A lone tryptophan sits near the C-terminus of an XRE family transcriptional regulator from Peptoniphilus. With the phenylalanine next to it and a helix bearing leucine, isoleucine and several charged side chains, it formed the site for an 89-residue minibinder.

Target sequence: MGRDARSAKNNIYYKARIEASGYNEKLKSRESAAEMLGVHASTLADYELGIVKCPQPDKVVLMADLYNAPELLNRYCTDECPIGCSCVAPMKVETLDRVTIKTLSAIKSLDEVKNELLDITSDGDVDDSEHERFIDVMDTLEQIVVAAGELRLWFKKNRGRR

Starting binder: GSEEERERRRRMIRELKDAMRKIAKKYDLPPEQVEQFEKMLDKAANVEGDDGKFKFQDGDDDFYFPSVDEFLRLARIFLIILEIILSAQ

Folding the sequences together gives this model.
């Protein structure tokens, strides 16, 4: 059973390296990439084959920088880090049109959230019937945070290409 | 809506496309993403719904706006902010 491409195809570190290899030839070779990261080639292979669960965070930061893959940090937090899995929302690199729509929707939603919060607290009480409204407000705020994060990812990806 | 409203909407969309093309040229933005942004504006131009209200469907998510005019006004603000952020680089 080899450490071949079948296992590595869906691995986030492998996919990030292969995508980056399209503009940096040295990243086509795992051995060359490992040298640039300051790790043994077998260590990088273990990351890419999923043998190492939750690699050290400093190594993930180095990979994100080398591969120009800022989204890798978010994927590490949501998929591998026990702390991040419980408190970090998934985000992805979106295209400009999708980032625009999500950002505009978030801006519109913020005014709605403000008005809803003022309405819920207008009599100084929050009863059981208003509890669901408050939960809906919190869900909307979560989506606003995700939209802002995805705008930041878009910006980082486009800055890195320059 | 009235012919005057439709013409005003078309002018707003031309202005937004021109603004995006200027930003894209100045900051070397990906041409395929600029094209997708312009297609998004064209979808807004073709809304004939009640009261001008419309939504964008994006995969499993829906994004609602009270009117096409409000969406286009927000898009103009977004482009101003986008250029400011890009110029700070």
């Amino acid at each position: 059973m080899g450490r071949d491409a079948r296992s590595a195809k869906n691995n986030i570190y492998y996919k990030a390296r292969i995508e980056a290899s399209g503009y940096n030839e040295k990243l086509k070779s795992r051995e060359s990439a490992a040298e640039m990261l300051g790790v043994h080639a077998s260590t990088l292979a273990d990351y890419e084959l999923g043998i190492v669960k939750c690699p050290q965070p400093d190594k993930v930061v180095l990979m994100a920088d080398l591969y120009n893959a800022p989204e890798l940090l978010n994927r590490y937090c949501t998929d591998e880090c026990p702390i991040g899995c419980s408190c970090v929302a998934p985000m992805k690199v979106e295209t400009l049109d999708r980032v625009t729509i999500k950002t505009l929707s978030a801006i519109k939603s913020l005014d709605e959230v403000k008005n809803e919060l003022l309405d819920i607290t207008s009599d100084g009480d929050v009863d059981d019937s208003e509890h669901e409204r408050f939960i809906d407000v919190m869900d909307t705020l979560e989506q606003i945070v995700v939209a802002a994060g995805e705008l930041r990812l878009w910006f980082k990806k486009n800055r890195g290409r320059r | 809506g009235s012919e005057e409203e439709r013409e005003r909407r078309r002018r707003m969309i031309r202005e937004l496309k021109d603004a995006m093309r200027k930003i894209a040229k100045k900051y070397d933005l990906p041409p395929e993403q600029v094209e997708q942004f312009e297609k998004m504006l064209d979808k807004a131009a073709n809304v004939e719904g009640d009261d001008g209200k419309f939504k964008f469907q994006d995969g499993d998510d829906d994004f609602y706006f009270p009117s096409v005019d409000e969406f286009l006004r927000l898009a103009r603000i977004f482009l101003i902010i986008l250029e400011i952020i890009l110029s700070a680089q």

Every structure and outcome here was computed, so predictions rather than laboratory measurements settled each comparison. Residues cited with numbers up to 89 belong to the binder, and those from 95 onward to the target.

At the start, the binder's second helix lay against target Leu96 and Asp97, its two strands covered Ile101, and its third helix ran from Leu104 to Trp154 and Phe155. Each round was built on the running best and compared with it, and only substitutions that improved on it were carried forward.

Round 1, Gln89Glu, left predicted binding essentially unchanged. The binder's last residue rested against target Phe155 and Arg159 in either form, and the new negative charge made no salt bridge with the arginine.

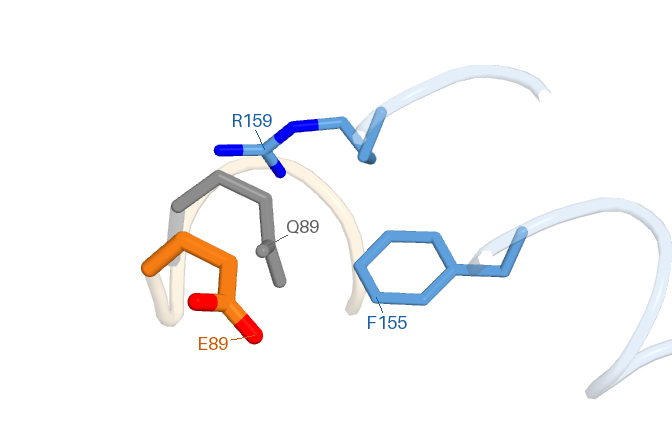
Gln89Glu beside target Phe155 and Arg159, with the old side chain in gray, the new one in orange and target residues in blue. Throughout, dashed lines are the polar contacts of just the one model drawn; the description keeps to bonds found in a majority of the models.

Round 2 tried Ala75Val + Leu82Asn + Gln89Leu, and computed binding held level. In the third helix, valine only grazed target Leu104, as alanine had, while position 82 traded Trp154 for Phe155. Leu89 kept the contact with Phe155 but let go of Arg159.

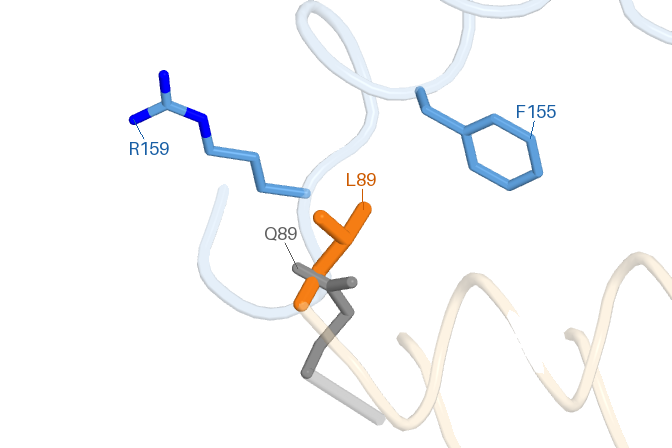
Gln89Leu with target Phe155 and Arg159.

With Asp58Asn + Ala75Arg + Gln89Trp in round 3, predicted binding was sharply reduced. The complex could not be modelled reliably, leaving only the old contacts as clues. Neutralizing Asp58 in the first strand would remove its salt bridge to target Arg98, Arg75 would put a charge near Leu104, and Trp89 would add bulk at the terminus. Any of these could have contributed.

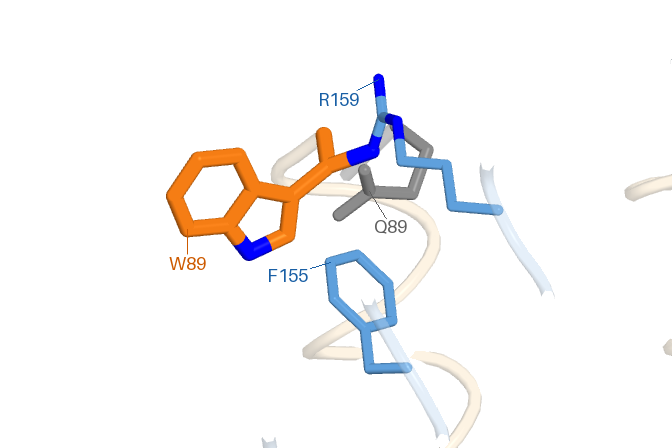
Gln89Trp near target Phe155 and Arg159.

In round 4, Ile85Met improved the modelled interface and gave a new running best. Both side chains on the third helix lay against target Phe155, so no new partner explained the gain. Flexible, unbranched methionine may have fitted the ring more closely.

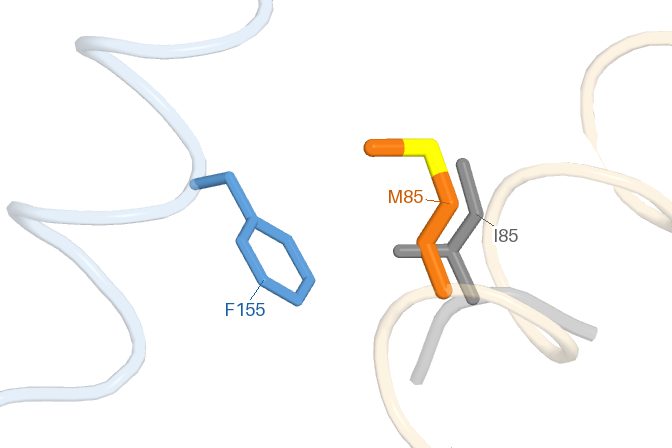
Ile85Met beside target Phe155.

Round 5 introduced Pro30Phe + Phe63Asp, and computed binding went down, with no dependable placement of the binder. The loop residue Pro30 had touched target Asn158, and Phe63 in the second strand had covered Ile101 and Lys102. A carboxylate is a poor partner for isoleucine, which plausibly accounted for the loss, although the loop substitution could also have mattered.

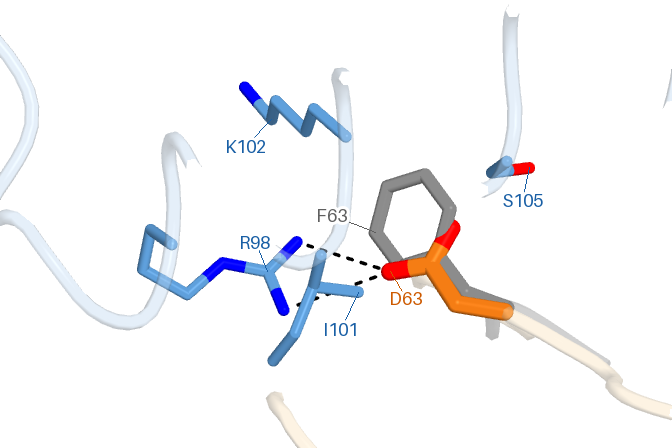
Phe63Asp with target Arg98, Ile101, Lys102 and Ser105.

Under Phe71Gln, in round 6, the modelled interface deteriorated severely, and its geometry became uncertain. This third-helix ring had packed against target Leu104. A polar amide probably could not replace that hydrophobic surface, and may also have loosened the binder's own fold.

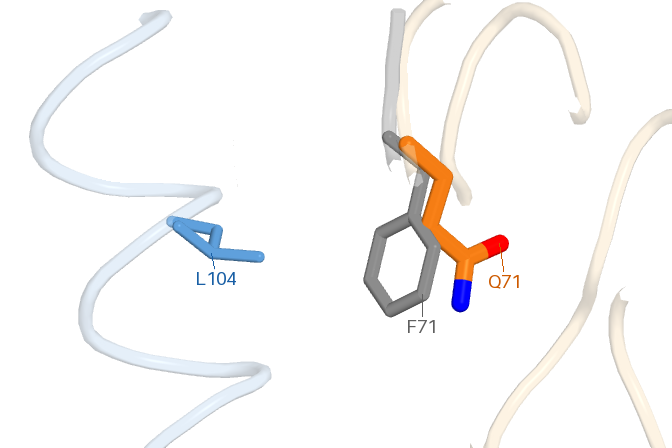
Phe71Gln beside target Leu104.

Round 7 combined Gln33Ile + Phe78His + Gln89Tyr, and computed binding fell steeply. No trustworthy complex emerged. In the second helix, Gln33 had hydrogen-bonded to target Trp154 and the backbone of Leu96, which an isoleucine side chain cannot do. In the third, Phe78 had nestled among Thr100, Thr103, Leu104 and Leu151, a patch probably less suited to polar histidine. Gln89 had contacted Arg159. The effects could not be separated.

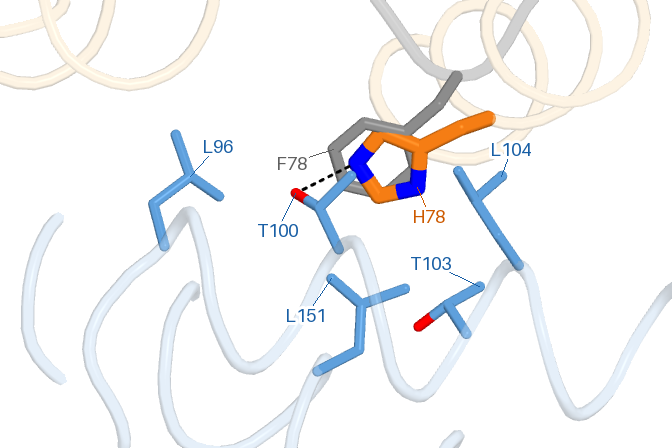
Phe78His among target Leu96, Thr100, Thr103, Leu104 and Leu151.

Tyr64Asp, in round 8, made no appreciable difference to predicted binding. The second-strand tyrosine had only brushed target Lys108 in the running best. Aspartate formed a hydrogen bond to it through the backbone, which needs no particular side chain, while binder Pro30 lost contact with Asn158.

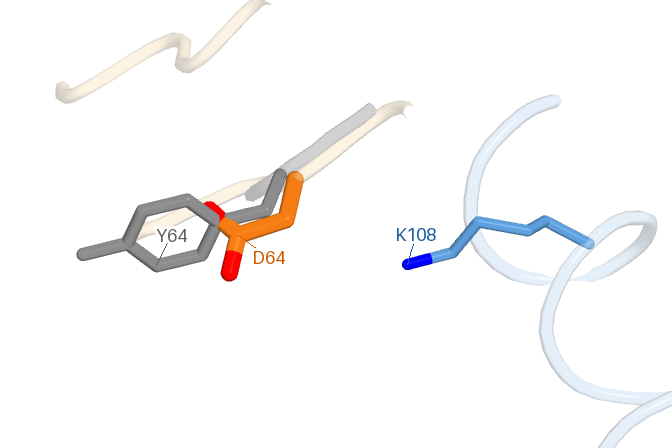
Tyr64Asp near target Lys108.

Round 9 tested Leu86Phe, and computed binding went up, so the substitution was kept. From the end of the third helix, leucine had reached only target Phe155. Phenylalanine also met Trp154, Asn158 and Arg159, and binder Gln89 regained contact with Phe155. The broader ring appeared to suit the target's aromatic pair and the side chains around it.

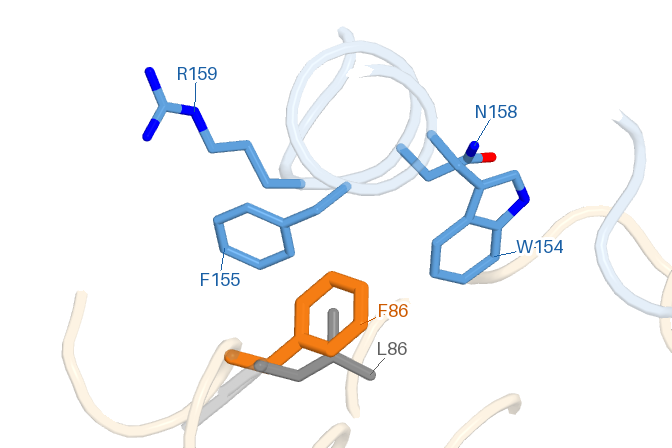
Leu86Phe with target Trp154, Phe155, Asn158 and Arg159.

Phe56Ile + Ala75Ile improved predicted binding in round 10, and both entered the running best. First-strand position 56 stayed on target Ile101, while Ile75 packed against Leu104, which alanine and valine had scarcely reached. Elsewhere, binder Phe78 picked up Leu96 and Pro66 eased away from Lys108. Filling space beside Leu104 was a plausible cause, but neither substitution was tested alone.

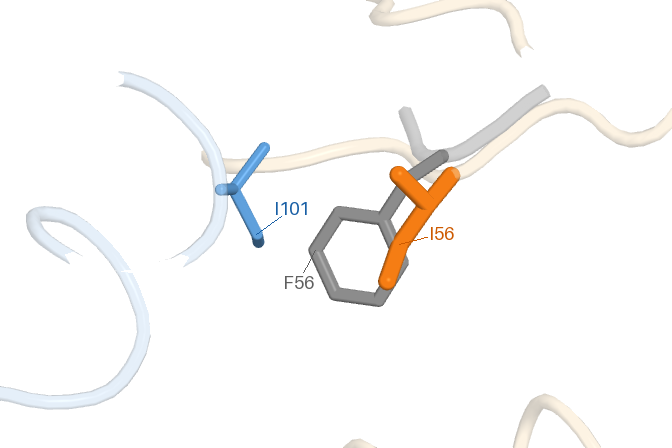
Phe56Ile beside target Ile101.

Round 11, Gly59Asp, left the modelled interface about as good as before. The loop glycine had lain just within reach of target Arg98, and aspartate found no lasting partner. Binder Phe71 also lost its contact with Leu104.

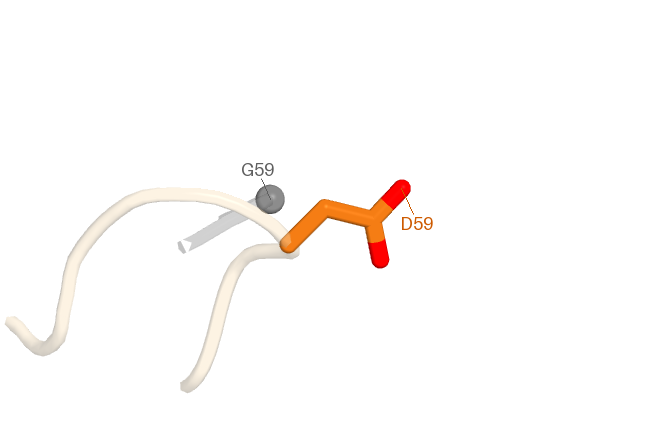
Gly59Asp, with no target residue close enough to be drawn.

In round 12, Asp28Glu + Gln36Arg + Gly59Asp raised computed binding and became the running best. On the second helix, Arg36 kept glutamine's packing against target Asp97 and added a salt bridge. Asp59 now paired with Arg98, while the loop residue Glu28 skimmed Arg161 and Arg162, where aspartate had made no stable contact. Some packing was lost, including binder Phe78 on Leu96 and Met85 on Leu151. Matching the target's adjacent opposite charges probably helped, though Gly59Asp had been insufficient by itself.

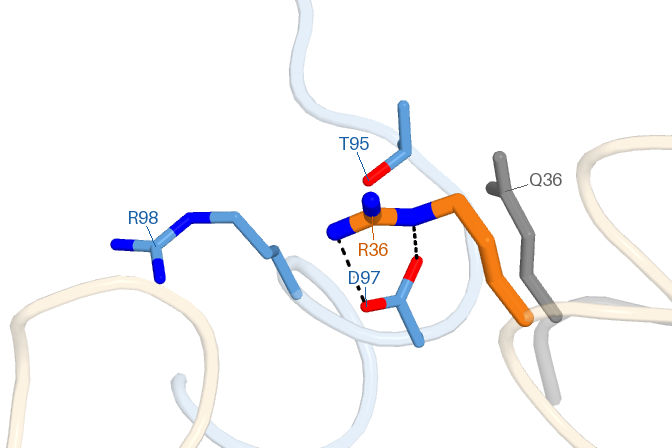
Gln36Arg with target Thr95, Asp97 and Arg98.

After Asp18Asn in round 13, predicted binding was much the same. This first-helix position made no persistent contact with the target, with or without its charge.

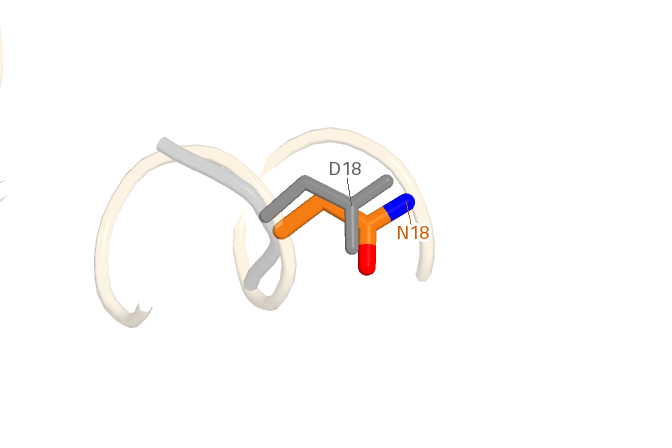
Asp18Asn, with no target residue near enough to show.

Round 14 brought Pro66Arg + Gln89Asp, and computed binding hardly moved. Arginine in the loop gave up proline's faint contact with target Lys108. Asp89 stayed on Phe155 and replaced a hydrogen bond to Arg159 with a salt bridge, perhaps worth little at a mobile chain end.

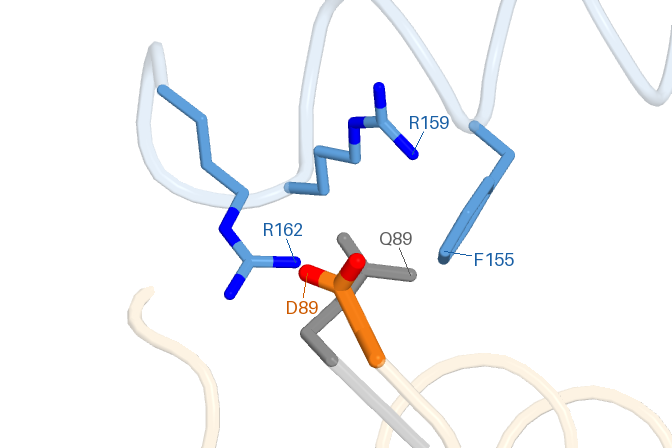
Gln89Asp near target Phe155, Arg159 and Arg162.

With Leu29Ile + Gln33Glu + Met40Leu in round 15, the modelled interface neither improved nor deteriorated appreciably. Ile29 kept the loop against target Trp154, and Glu33 preserved the hydrogen bonds to Trp154 and the Leu96 backbone. Leu40, in the second helix, added Thr100 to methionine's contacts with Asp97 and Ile101. Binder Arg36 lost its salt bridge, which may have offset gains in packing.

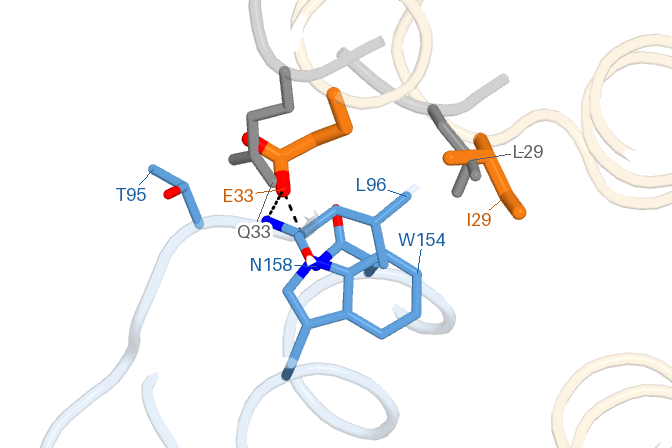
Gln33Glu and Leu29Ile with target Thr95, Leu96, Trp154 and Asn158.

Lys53Pro + Lys55Thr, in round 16, left predicted binding about where it stood. Neither the loop position nor its neighbor in the first strand engaged the target steadily, before or after.

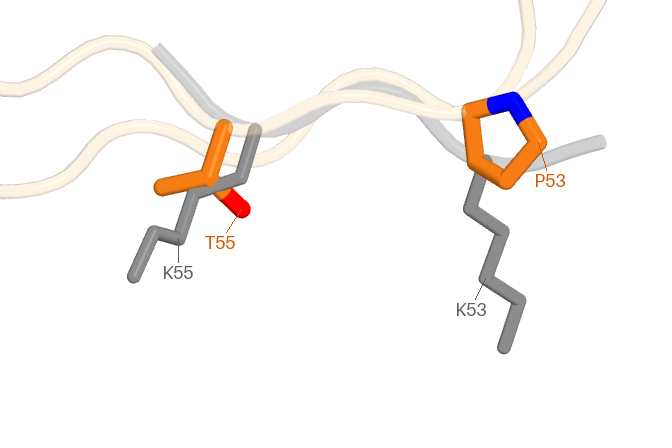
Lys53Pro and Lys55Thr, with no target residue within drawing range.

Round 17 tried Tyr64Pro, and predicted binding was reduced. Proline lightly touched target Ser105 as well as Lys108, but contacts shifted farther away: among other changes, binder Asp58 lost a backbone hydrogen bond to Arg98 and Gln57 gained a hydrogen bond to Asp97. Since aspartate had been tolerated here, the likely problem was proline's constrained backbone and missing amide hydrogen, which suit a strand poorly.

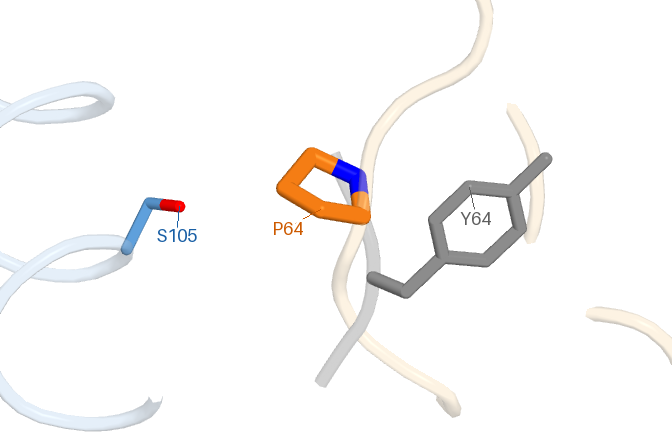
Tyr64Pro beside target Ser105.

The best design overall came from round 12 and carried Asp28Glu + Gln36Arg + Phe56Ile + Gly59Asp + Ala75Ile + Ile85Met + Leu86Phe. Its predicted binding was greatly improved over the start, and its interface was modelled with confidence.

Final binder: GSEEERERRRRMIRELKDAMRKIAKKYELPPEQVERFEKMLDKAANVEGDDGKFKIQDDDDDFYFPSVDEFLRLIRIFLIILEIMFSAQ

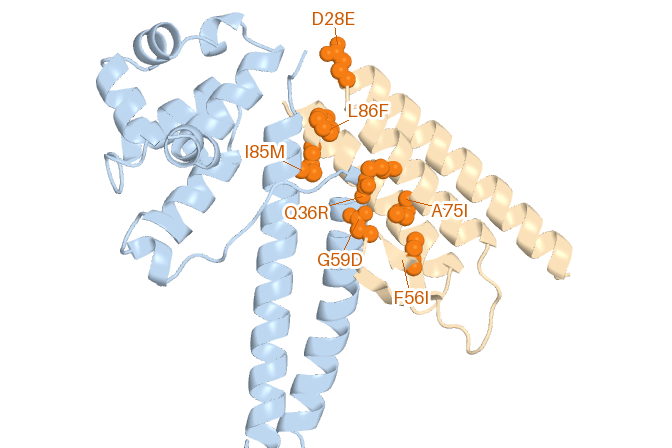
The final complex, with the target in pale blue, the binder in pale orange and the side chains that differ from the start as orange spheres.

The predictions favor a binder that covers the target's Leu96, Thr100, Ile101 and Leu104 with hydrophobic side chains. Here these were aromatic at binder positions 37, 63, 65, 71 and 78, and aliphatic or methionine at 20, 40, 56, 74 and 75. At target Trp154 and Phe155, single substitutions support methionine at 85 and phenylalanine at 86, alongside a retained hydrogen-bonding glutamine or glutamate at 33. Target Asp97 and Arg98 appear to prefer arginine at 36 and acidic residues at 58, 59 and 61, although that evidence comes from modelled contacts and combined substitutions.

The predictions most clearly disfavor a polar replacement for Phe71 and proline at 64. Less certainly, they warn against polar or charged residues at 63, 75 and 78, and against losing the hydrogen bonds at 33 or the charge at 58. Varying the terminal residue, or positions clear of the target such as 18, 53 and 55, brought no computed benefit.